Interviewer: A tryptophan on a target helix stands out at this site, alongside hydrophobic strands and a tyrosine. The target is a DUF4177 domain-containing protein from Actinomycetes, possibly just one domain of it: MEAAIFKYEFATVEWLWDQETIRVNMVGGNERRFSGSYDRLVAVLSELGDQGWDVATCAATGNWLFWTLRRQH

The starting minibinder has 85 residues: SIKLVEKINMTKEEAEEFIETVRELGKKGIIEIESQSLLEGPGKGEDSIVAIFVAIVRFEGRRYYLLVPIKKSKTAVLFILELSN

What kind of evidence do we have?

Designer: Structures and binding effects alike are computed, and none of these binders has been made or assayed. Each design is compared with the baseline, the best one so far.

Interviewer: What does phenylalanine in place of the binder's Leu39 do?

Designer: That leucine, on strand 2, rests against target Trp17, Ala60 and Thr61. The replacement is expected to reduce affinity. No reliable pose emerges, but the ring may be too bulky here.

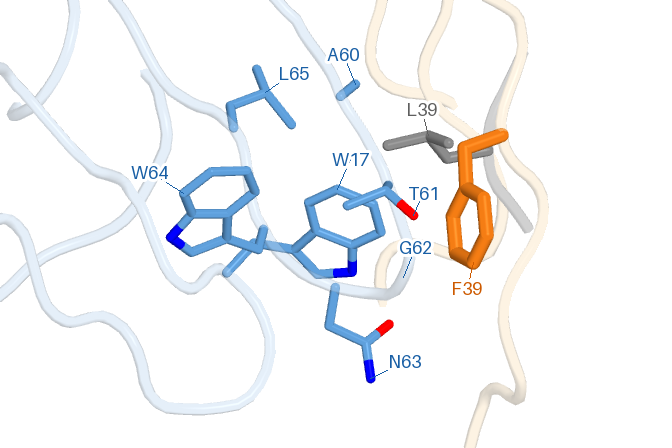
Phenylalanine (new, orange) in place of Leu39 (old, gray), with target residues in blue, including Trp17, Ala60 and Thr61. Dashes in these pictures mark polar contacts in a single prediction; a bond that most other predictions lack is treated as absent in the text.

Interviewer: How about arginine in place of Ile2, lysine in place of Arg63 and valine in place of Pro69?

Designer: Ile2, on strand 1, meets target Leu45, Gly49, Trp53, Asp54 and Val55. On strand 4, Arg63 hydrogen-bonds to the backbone of target Val55 and Ala56, while Pro69 touches target Tyr38. Together the replacements are expected to reduce affinity. The pose is uncertain; burying a charge at position 2 could hurt, though no replacement is isolated.

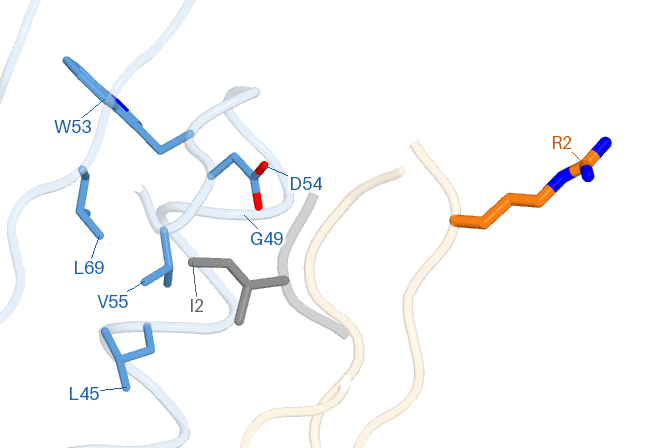
Arginine in place of Ile2, overlaid on the earlier pose, near target Leu45, Trp53 and Val55.

Interviewer: And asparagine in place of Leu39, valine in place of Pro69 and tyrosine in place of Phe79?

Designer: Leu39 lies against target Trp17, Pro69 against target Tyr38, and Phe79, on strand 5, against target Tyr38 and Val42. This set is also expected to reduce affinity. Its placement is unresolved, and added polarity on greasy surfaces is only a possible cause.

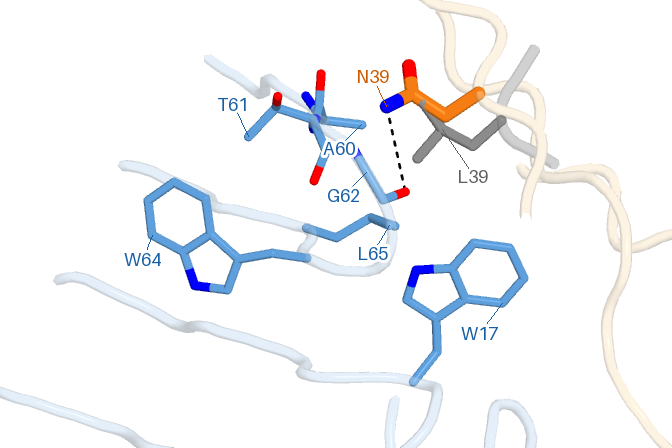
Asparagine in place of Leu39, near target Trp17, Ala60 and Thr61.

Interviewer: What about tyrosine in place of Arg63?

Designer: Exchanging the arginine that bonds to the target's backbone is expected to reduce affinity sharply. There is no dependable pose, but tyrosine probably cannot reproduce those hydrogen bonds.

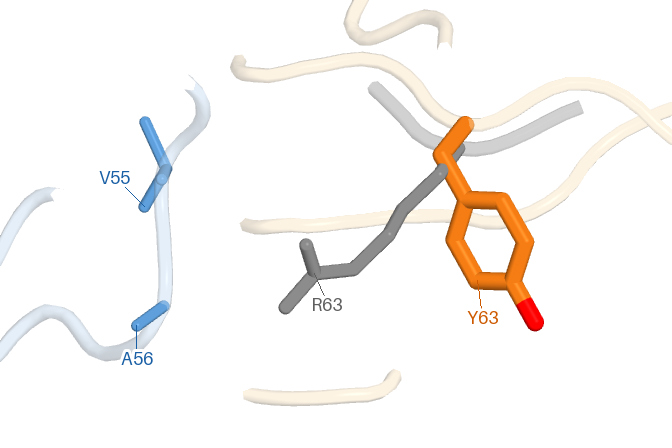
Tyrosine in place of Arg63, beside target Val55 and Ala56.

Interviewer: Tryptophan in place of Ile2?

Designer: The isoleucine occupies the patch around target Leu45 and Val55. A large reduction in affinity is expected. The new contacts are uncertain, though the patch may lack room for an indole.

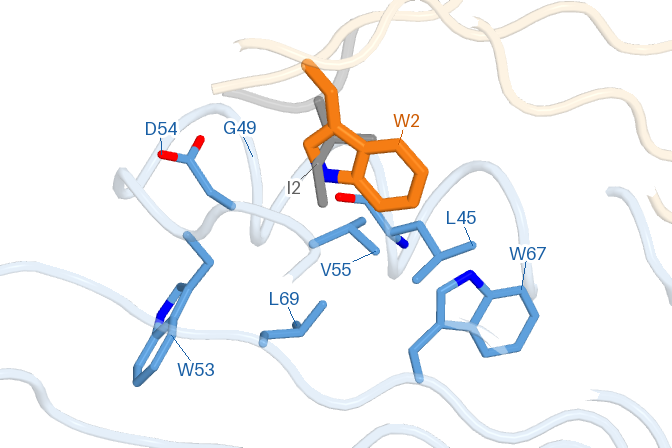
Tryptophan in place of Ile2, near target Leu45, Trp53 and Val55.

Interviewer: What happens with arginine in place of Gly41?

Designer: This strand 2 glycine has no lasting contact with the target. The replacement is expected to enhance affinity greatly. Arg41 reaches target Trp17, Asp18 and Asn63, forming a salt bridge with Asp18. Its long chain probably helps by covering the tryptophan while pairing charges. This becomes the baseline.

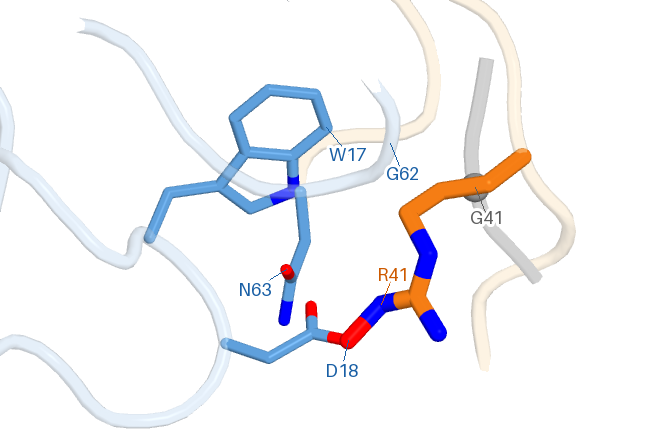
Arginine in place of Gly41, with target Trp17, Asp18 and Asn63.

Interviewer: And valine in place of Pro69, by itself?

Designer: Proline sits against target Tyr38, and replacing it is expected to reduce affinity greatly. Valine still touches that ring. Binder Arg63 gains a salt bridge to target Asp54 but loses its bond to target Ala56, and binder Val54 leaves target Leu65. Such mixed shifts don't explain the drop.

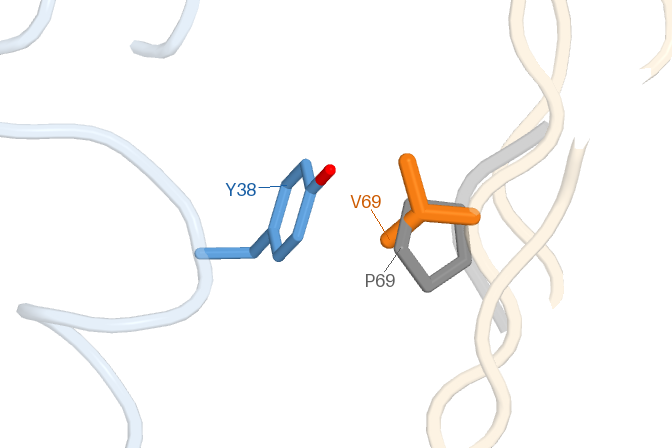
Valine in place of Pro69, beside target Tyr38.

Interviewer: Tyrosine in place of Ile49?

Designer: This loop isoleucine touches target Trp15, Trp17 and Tyr38. Reduced affinity is expected. Tyrosine keeps the latter two, but both it and binder Ile52 lose target Trp15, suggesting a poorer fit among the rings.

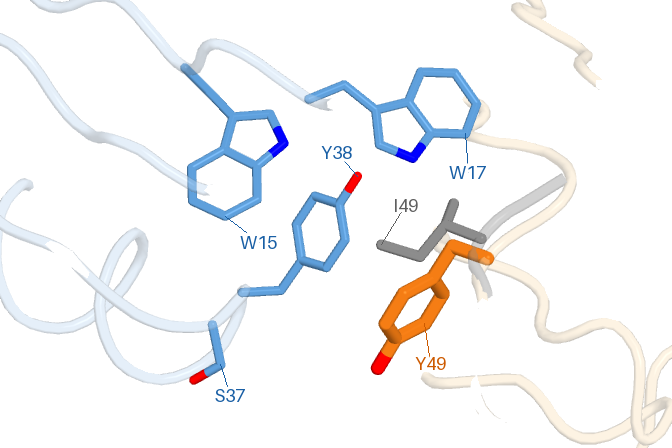
Tyrosine in place of Ile49, among target Trp15, Trp17 and Tyr38.

Interviewer: What about isoleucine in place of Val50?

Designer: Val50, on strand 3, has no consistent target contact. The replacement is expected to reduce affinity substantially. Isoleucine makes none either, while binder Arg63 loses its bond to target Ala56, so the effect may be indirect.

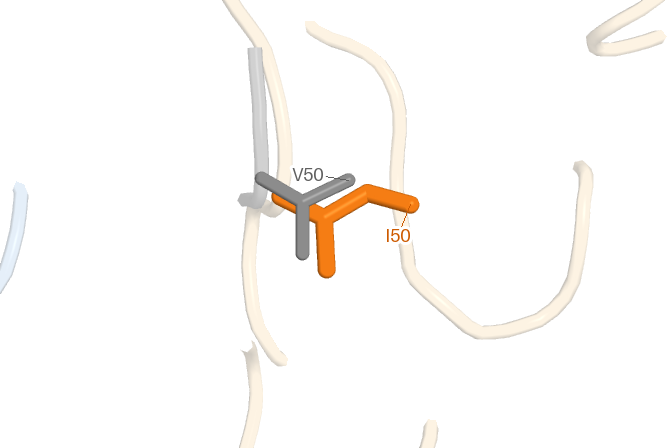
Isoleucine in place of Val50, with no target residue near enough to draw.

Interviewer: Take alanine in place of Ser37, isoleucine in place of Val57 and lysine in place of Arg62.

Designer: Of these binder strand residues, Ser37 grazes target Ala60 and the others make no stable contact. The combination is expected to reduce affinity greatly. The contacts stay the same and offer no explanation.

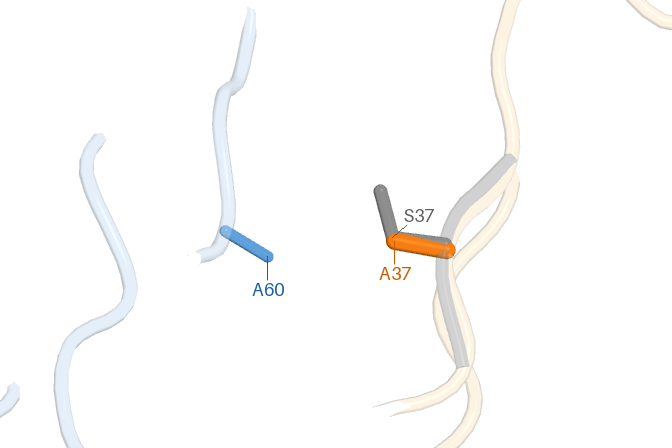
Alanine in place of Ser37, near target Ala60.

Interviewer: Suppose we have glutamate in place of Leu4, valine in place of Arg41, phenylalanine in place of Arg63 and methionine in place of Val77?

Designer: Leu4 touches target Val42, Val77 touches target Tyr38, and the arginines hold the target's Asp18 and backbone. A steep reduction in affinity is expected. No trustworthy pose results; losing both arginines' polar contacts is plausible as a cause, but the blame cannot be divided.

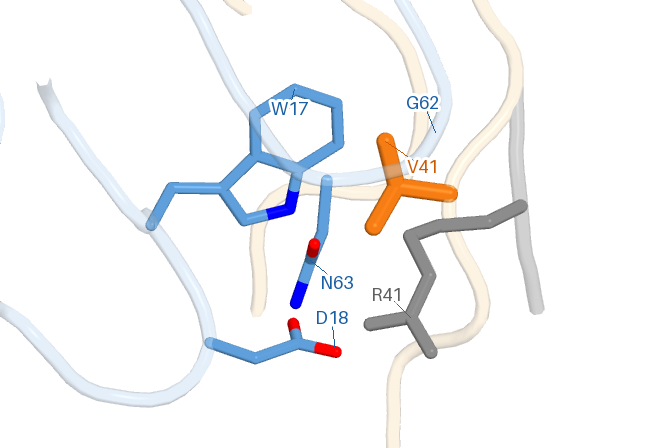
Valine in place of Arg41, overlaid on the earlier pose, near target Trp17 and Asp18.

Interviewer: Phenylalanine in place of Leu83?

Designer: That strand 5 leucine leans on target Val55. The replacement is expected to reduce affinity sharply. Phenylalanine keeps the contact, but binder Leu39 loses target Trp17, binder Arg63 its bond to target Ala56, and binder Ser84 its packing against target Asp54. The ring may nudge the binder out of position.

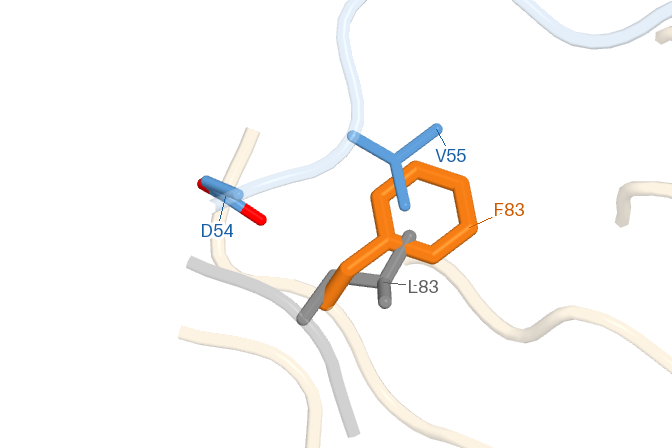
Phenylalanine in place of Leu83, beside target Asp54 and Val55.

Interviewer: How about glutamate in place of Pro42, glutamine in place of Tyr65 and asparagine in place of Ser73?

Designer: Tyr65, on strand 4, lies against target Cys58 and Trp67; the other two are loop residues without persistent target contacts. Together they are expected to enhance affinity. Gln65 keeps both partners and adds a hydrogen bond to Trp67, while binder Val54 and Ile56 gain target Cys58 and Thr57, respectively. The bond may help, though its effect isn't isolated. All three replacements enter the baseline.

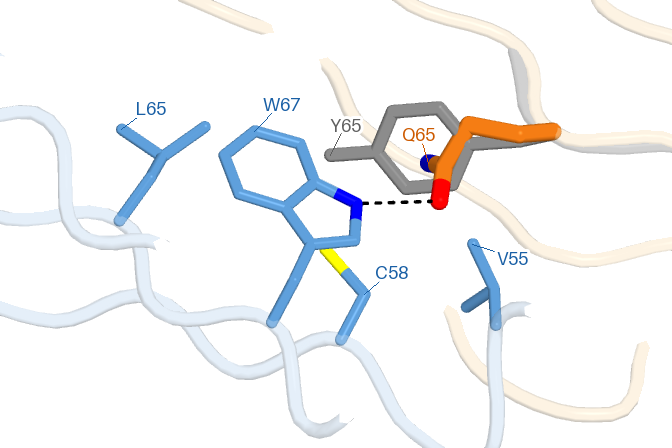
Glutamine in place of Tyr65, near target Cys58 and Trp67.

Interviewer: And lysine in place of Arg41, aspartate in place of Gly45, valine in place of Pro69 and glycine in place of Lys74?

Designer: Arg41 engages target Trp17, Asp18 and Asn63, and Pro69 target Tyr38; Gly45 and Lys74 have no regular target partners. Enhanced affinity is expected, and all four carry forward. Lys41 retains Trp17 and the salt bridge, and Val69 retains Tyr38. Binder Leu39 gains target Leu65, and binder Lys71 hydrogen-bonds to target Tyr38. Since valine alone is unfavorable in the earlier baseline, either its effect depends on context or the other replacements outweigh it.

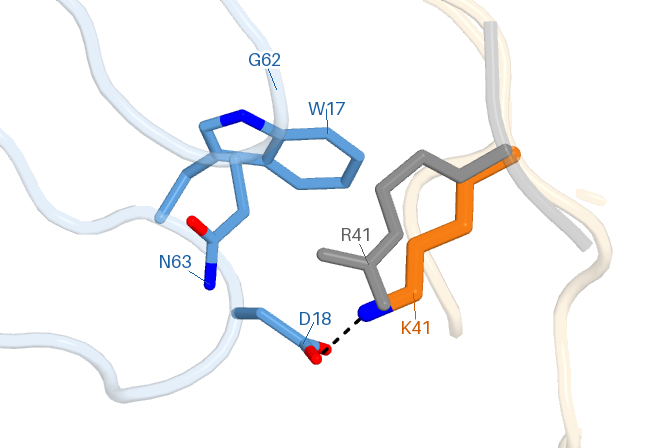
Lysine in place of Arg41, with target Trp17 and Asp18.

Interviewer: Leucine in place of Gln65?

Designer: The glutamine touches target Cys58 and hydrogen-bonds to target Trp67. Affinity is expected to stay about the same, so the baseline keeps glutamine. Leucine retains only the packing against Trp67, which suggests the hydrogen bond is dispensable.

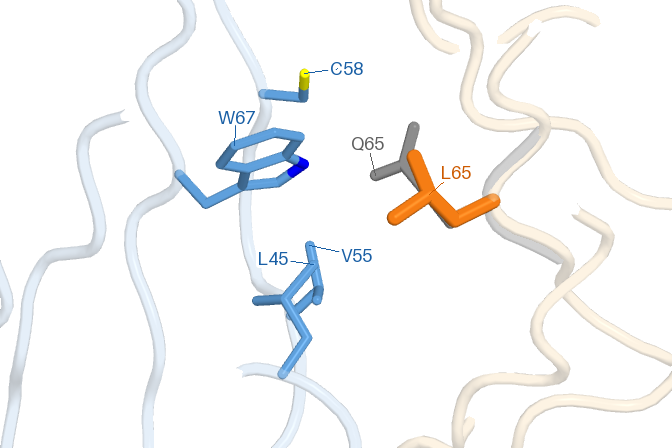
Leucine in place of Gln65, near target Cys58 and Trp67.

Interviewer: Methionine in place of Ile52?

Designer: This strand 3 isoleucine nestles against target Trp15, Trp17 and Leu65. The replacement is expected to reduce affinity. Methionine keeps those partners, but binder Leu39 loses target Leu65. A branched, less flexible side chain may support this cluster better.

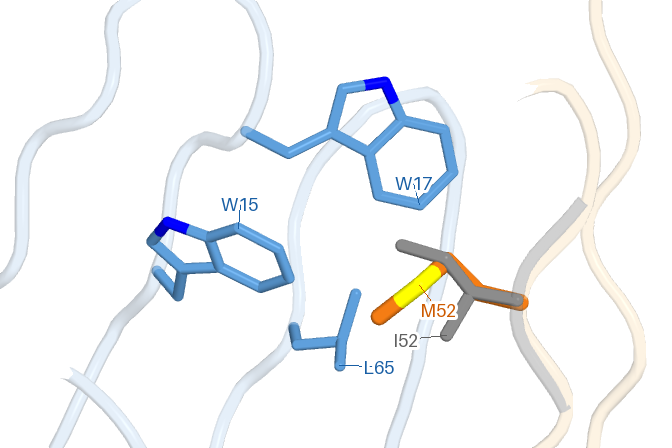
Methionine in place of Ile52, among target Trp15, Trp17 and Leu65.

Interviewer: Which design comes out best overall?

Designer: The one carrying Lys41, Glu42, Asp45, Gln65, Val69, Asn73 and Gly74: SIKLVEKINMTKEEAEEFIETVRELGKKGIIEIESQSLLEKEGKDEDSIVAIFVAIVRFEGRRYQLLVVIKKNGTAVLFILELSN

Together these replacements are expected to enhance affinity greatly over the start, and the interface is modelled with confidence.

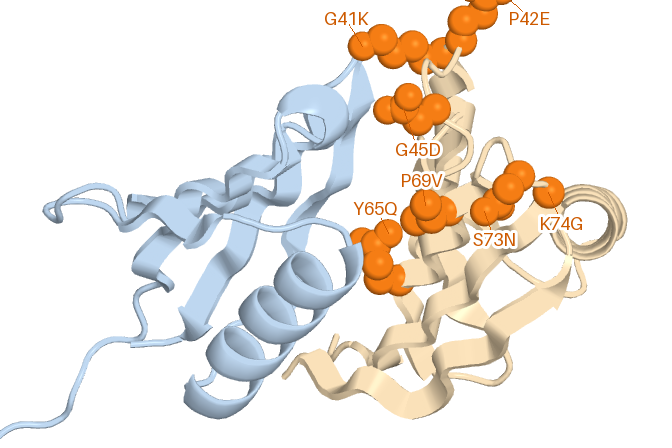
The final complex, with the target pale blue, the binder pale orange and side chains that differ from the start as orange spheres.

Interviewer: So what does this target want from a binder?

Designer: The predictions favor a long, positive side chain at binder position 41, lying against target Trp17 and pairing with target Asp18. They favor keeping binder Arg63 for the target's backbone at Val55 and Ala56. They also prefer branched aliphatic residues on the binder: Ile2 and Leu83 by target Val55, and Leu39, Ile49 and Ile52 around target Trp15, Trp17 and Leu65. Binder positions 69, 71, 77 and 79 cover target Tyr38, with valine at 69 favored only as part of one combination. Binder position 65 accepts glutamine or leucine against target Trp67.

The predictions argue against aromatic rings at binder positions 2, 39, 49, 63 and 83 and, more tentatively, against polar groups on the hydrophobic patches. Even conservative replacements with little or no target contact can lower predicted affinity.